# Designing a nanobody against a Saccharolobus sugar phosphate isomerase/epimerase family protein

A site made of β-strands and neighbouring helices poses two chemical problems at once: backbone groups need hydrogen-bond partners, and nonpolar side chains need cover from water. The target here, a Saccharolobus sugar phosphate isomerase/epimerase family protein (possibly one domain of it), presents such a site to a nanobody. All structures and binding effects below are inferred by computation, and none is measured.

Target sequence: METHDSLAKKDNLIKLINRLGENVGFVYDPVNIIFAGNSHEEVYPLISKRILQVHVKDFINRDNKREFVEPGKGIVPLEKIIGDLKNDNYGYYISVEW

Starting nanobody: QVQLQESGGGLVQAGGSLRLSCAASRSIDNAKKLNWYRQPPGMQRELVATIRRSGDITYADSVKGRFTISRDRARNTVYLQMNSLKPEDTGVYYCNALILVEEFGLGIFYWGQGTQVTVSS

Numbering is sequential along each chain and follows no antibody scheme. At the start, the binder's CDR3 lies along a target strand, with G107 and F109 forming backbone hydrogen bonds to target V27 and G25. Binder F104, L106 and I108 rest on mostly nonpolar residues nearby. Each step edits the incumbent, the best binder so far. Residues are the binder's unless marked as the target's.

1. Against the incumbent, E103Q+I108T likely loses on binding by a wide margin. I108 touches target L20, V24 and F26, whereas the smaller, more polar threonine misses the leucine. The backbone hydrogen bond at 103 moves from target K9 to N38, Y110 loses its packing, and W111 loses its backbone bond to target N23. Poorer nonpolar cover is a plausible cause, though either edit could contribute.

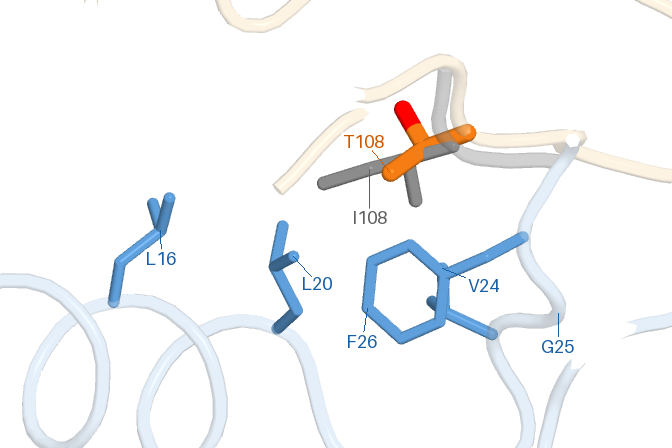
I108T beside target L16, L20, V24, G25 and F26, with the old side chain gray, the new one orange and target residues blue. Only one of the repeated predictions is pictured each time, with dashes for its possible hydrogen bonds; the text counts only contacts that most of the models share.

2. If E102I+F109K is made, the binder is predicted to bind worse. Position 102 only grazes target A36 either way. K109 keeps the backbone bond to target G25 and the contact with target V27, but hydrogen-bonds to target Q53 where the ring had packed. That bond may be a poor trade for a broad aromatic face.

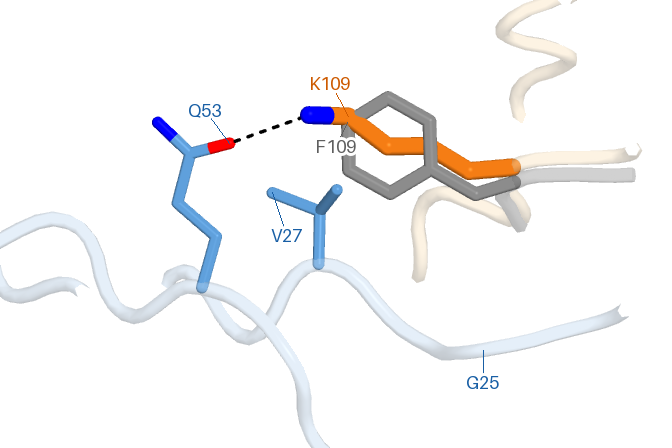
F109K with target G25, V27 and Q53.

3. G107E, compared with the incumbent, produces about equivalent predicted binding and is not kept. Glutamate retains the backbone bond to target V27, packs against that residue and hydrogen-bonds to target N32. It also brings a negative charge close to target D29, which may cancel the gains.

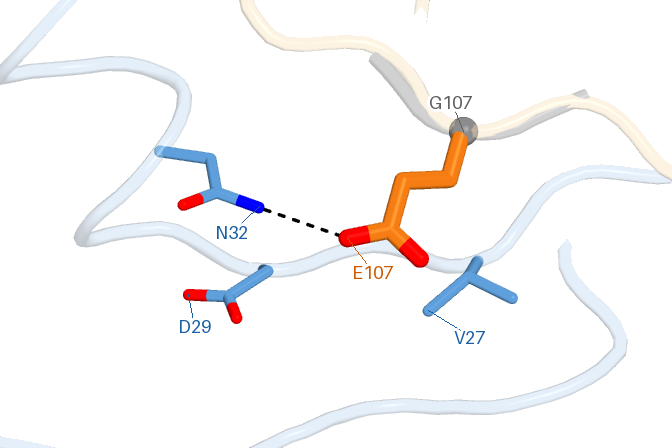
G107E with target V27, D29 and N32.

4. F104M+L106M+F109V likely loses heavily to the incumbent on predicted binding. The original residues cover three patches: F104 meets target K9, N12, L13 and L16; L106 meets target F26, I33 and V43; and F109 meets target V27 and Q53. The variant cannot be placed reliably on the target, and no single edit can be blamed.

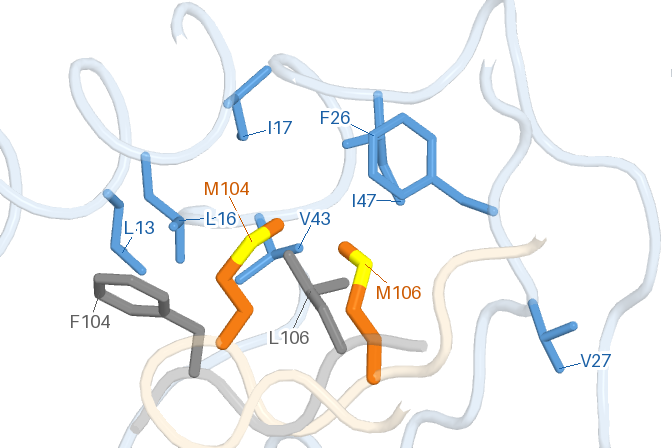
F104M+L106M with target L13, L16, I17, F26, V27, V43 and I47.

5. With L98I, the binder is expected to bind worse. Leucine rests against target V27, while isoleucine hardly reaches it. G112 also loses its backbone bond to target N23, although F109 gains contact with target F26. The two isomers are similarly nonpolar, so the position of the branch probably matters.

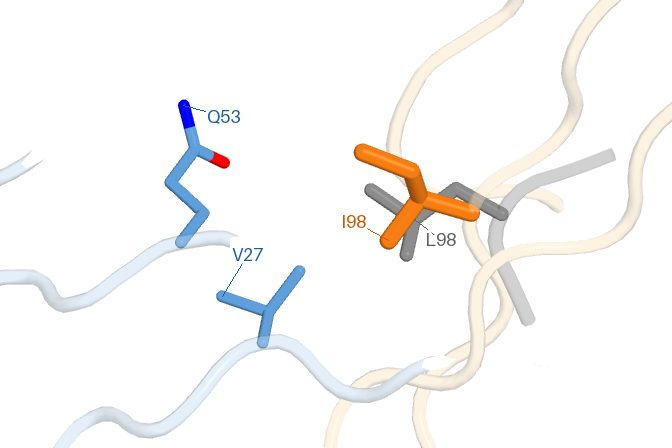
L98I with target V27 and Q53.

6. G105D produces tighter predicted binding and is carried forward. Glycine only skims target D29, N32, I33 and A36, whereas D105 forms a backbone hydrogen bond to target N32. Elsewhere, K33 bonds to target Q53 and Q44 engages target Y92, while L106 loses its packing. Because the new bond at 105 uses the backbone, the benefit may come from reseating the loop more than from the charge.

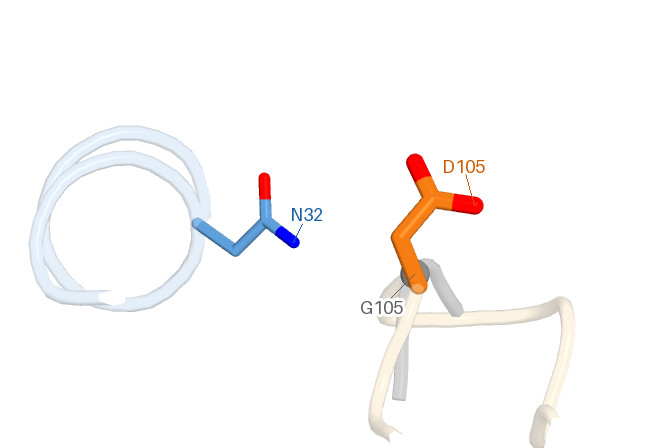
G105D near target N32, with the old binder laid onto the new pose.

7. Against the new incumbent, D105G+F109L is predicted to lose by a wide margin. Restoring glycine removes the bond to target N32, and the K33 and Q44 contacts go too. F109 by now spreads over target G25, F26, V27, L52 and Q53; leucine keeps the backbone bond but covers only target V27 and Q53. Undoing step 6 accounts for some of the loss, and the smaller side chain probably adds to it.

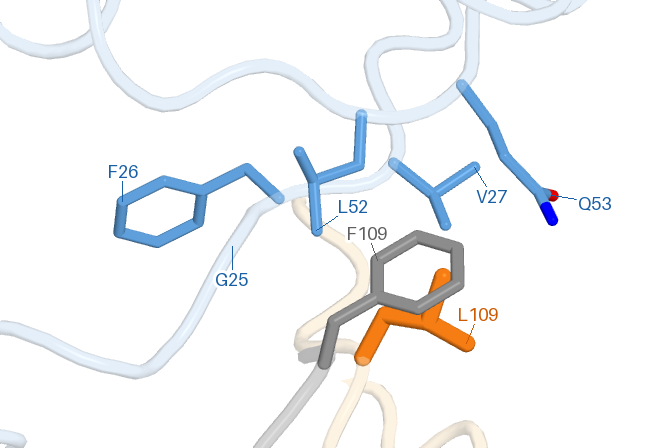
F109L with target G25, F26, V27, L52 and Q53.

8. If E103M is made, modelled binding is far worse. E103 makes only glancing contact with target K9 and N12, yet the methionine variant has no dependable bound arrangement. The contacts do not explain so large an effect.

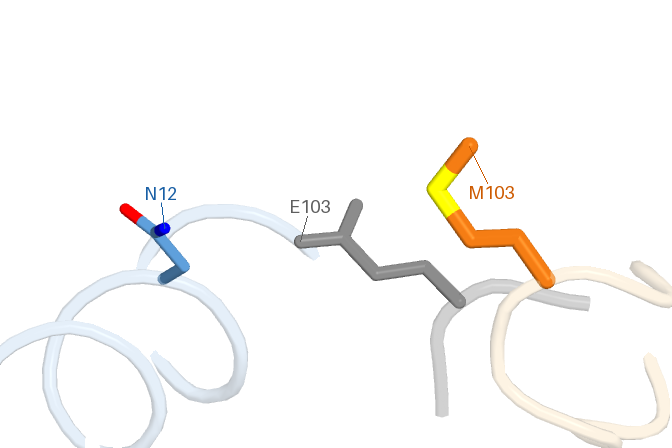
E103M near target N12, with the variant laid onto the earlier design's pose.

9. E103Y produces much looser predicted binding than the incumbent. Again, a lightly engaged glutamate is replaced and the complex becomes uncertain. Since a flexible side chain and an aromatic one both fail, as did the variant carrying glutamine, the negative charge may matter, perhaps through attraction to target K9.

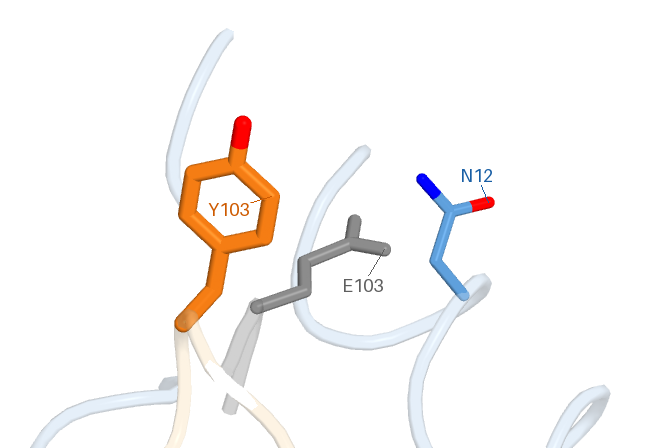
E103Y near target N12, with the variant overlaid on the earlier design's pose.

10. N96L+F104L likely loses badly on computed binding. N96 scarcely meets target L52, while F104 lies against target K9, N12, L13 and L16. No trustworthy placement emerges for the variant, so the cost could lie with either leucine or both.

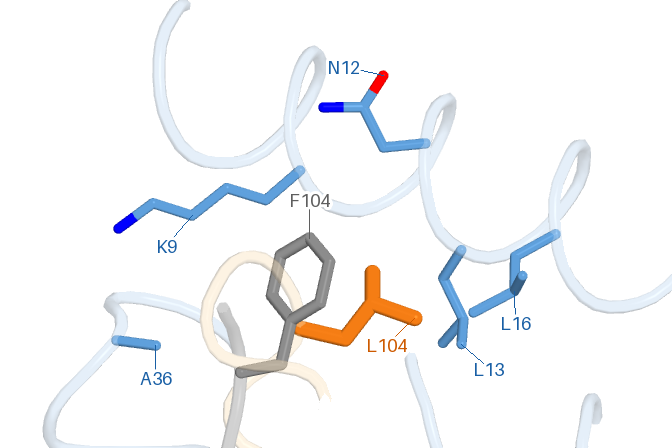
F104L with target K9, N12, L13, L16 and A36.

11. With L100F+F104P, the binder is predicted to bind better, and both edits are kept. L100 has no stable contact, but phenylalanine reaches target V27. P104 retains target N12, L13 and L16 while giving up target K9. L106 gains target L13 and F26, though D105 loses its backbone bond. Added nonpolar cover and a stiffer loop may both help, and position 104 evidently need not be aromatic.

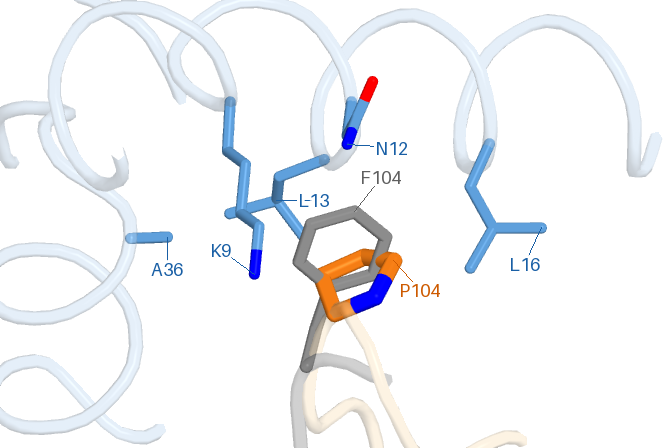
F104P with target K9, N12, L13, L16 and A36.

12. L98G+I108R produces far looser modelled binding, with no reliable structure for the complex. Glycine deletes the side chain that covers target V27, and arginine puts a charge where isoleucine meets target L20 and V24. Either change could spoil this nonpolar surface.

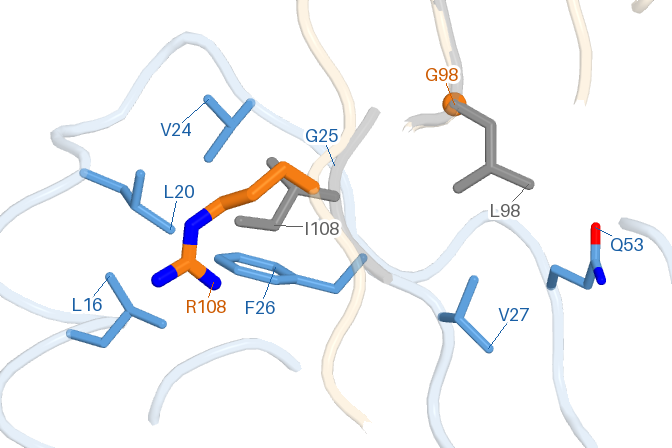
L98G+I108R with target L16, L20, V24, F26, V27 and Q53, with the variant laid onto the earlier design's pose.

13. Against the incumbent, K33E+D105E+Y110F likely wins on predicted binding, and all three edits carry forward. Each position keeps its partner: 33 hydrogen-bonds to target Q53, 105 rests against target N32, and 110 against target V24. P104 loses target L16. A glutamine amide can both donate and accept hydrogen bonds, which may be why either charge works at 33, but the contacts leave the gain unexplained.

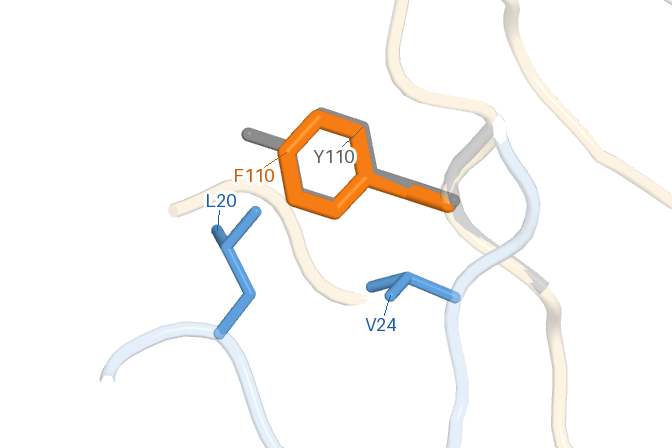
Y110F with target L20 and V24.

14. If N96E is made, the binder is expected to bind far worse. Asparagine brushes target L52, while glutamate finds no lasting partner. Despite some gains elsewhere, E33 loses its bond to target Q53, R45 its backbone bond to target Y92, and L98 its contact with target V27. The longer, charged side chain may unsettle this side of the interface.

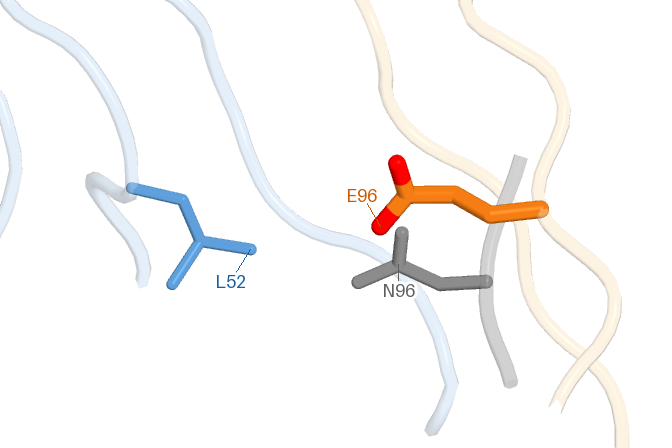
N96E with target L52.

15. I108S produces much looser predicted binding. Isoleucine sits against target L20 and V24, which serine only skirts. E105 also loses target N32, and new contacts from Y37, V101 and F110 do not compensate. This lone edit supports the inference from steps 1 and 12 that position 108 needs nonpolar bulk.

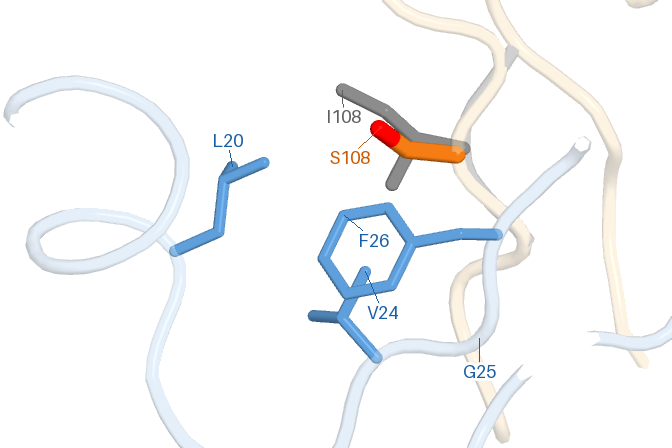
I108S with target L20, V24, G25 and F26.

16. P104I+G107M likely loses to the incumbent on modelled binding. Position 104 moves from target N12 and L13 to target L16 and I17, while M107 keeps the backbone bond to target V27 and adds packing there. The binder shifts, and the E33, R45 and L98 contacts disappear. Extra local packing seems to come at the expense of the wider fit.

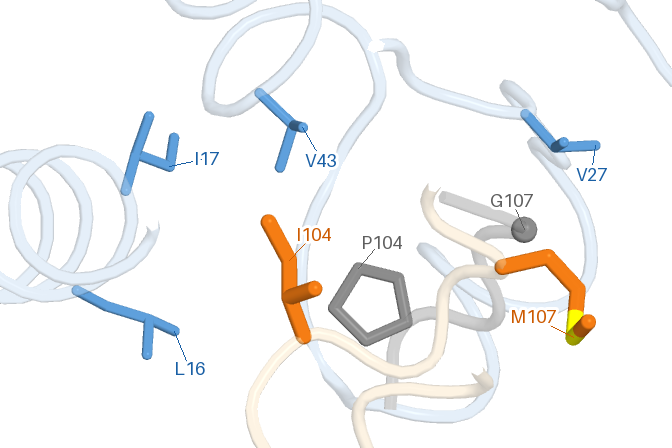
P104I+G107M with target L16, I17, V27 and V43, with the old binder laid onto the new pose.

The best design is the incumbent from step 13. It differs from the start by K33E+L100F+F104P+G105E+Y110F, is predicted to bind far better, and has a confidently modelled interface.

Final nanobody: QVQLQESGGGLVQAGGSLRLSCAASRSIDNAKELNWYRQPPGMQRELVATIRRSGDITYADSVKGRFTISRDRARNTVYLQMNSLKPEDTGVYYCNALIFVEEPELGIFFWGQGTQVTVSS

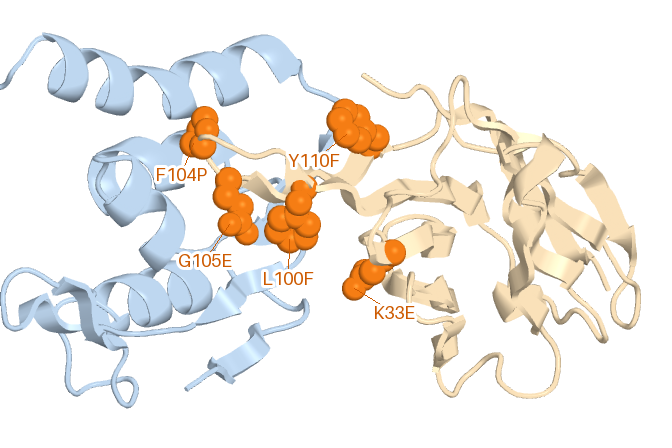
The final complex, with the target pale blue, the binder pale orange and side chains that differ from the start as orange spheres.

The predictions favor a CDR3 that pairs its backbone with target V27 and G25 through positions 107 and 109, then covers the surrounding nonpolar surface. That means leucine at 98 for target V27, leucine at 106 for target L13, L16 and F26, isoleucine at 108 for target L20 and V24, and a broad aromatic ring at 109. F110 and W111 extend the cover around target V24. Proline at 104, introduced together with phenylalanine at 100, suits the helix at target N12 and L13. At the polar edges, the favored designs put an acidic residue at 105 beside target N32 and a hydrogen-bonding side chain at 33 beside target Q53.

The predictions disfavor polar or charged residues at 108, and every variant that gives up the ring at 109 fares worse, though always alongside other edits. Glycine suffices at 107, where a negative charge would sit close to target D29. N96 and E103 are best retained: they hardly touch the target, yet every replacement tried comes with a large predicted loss.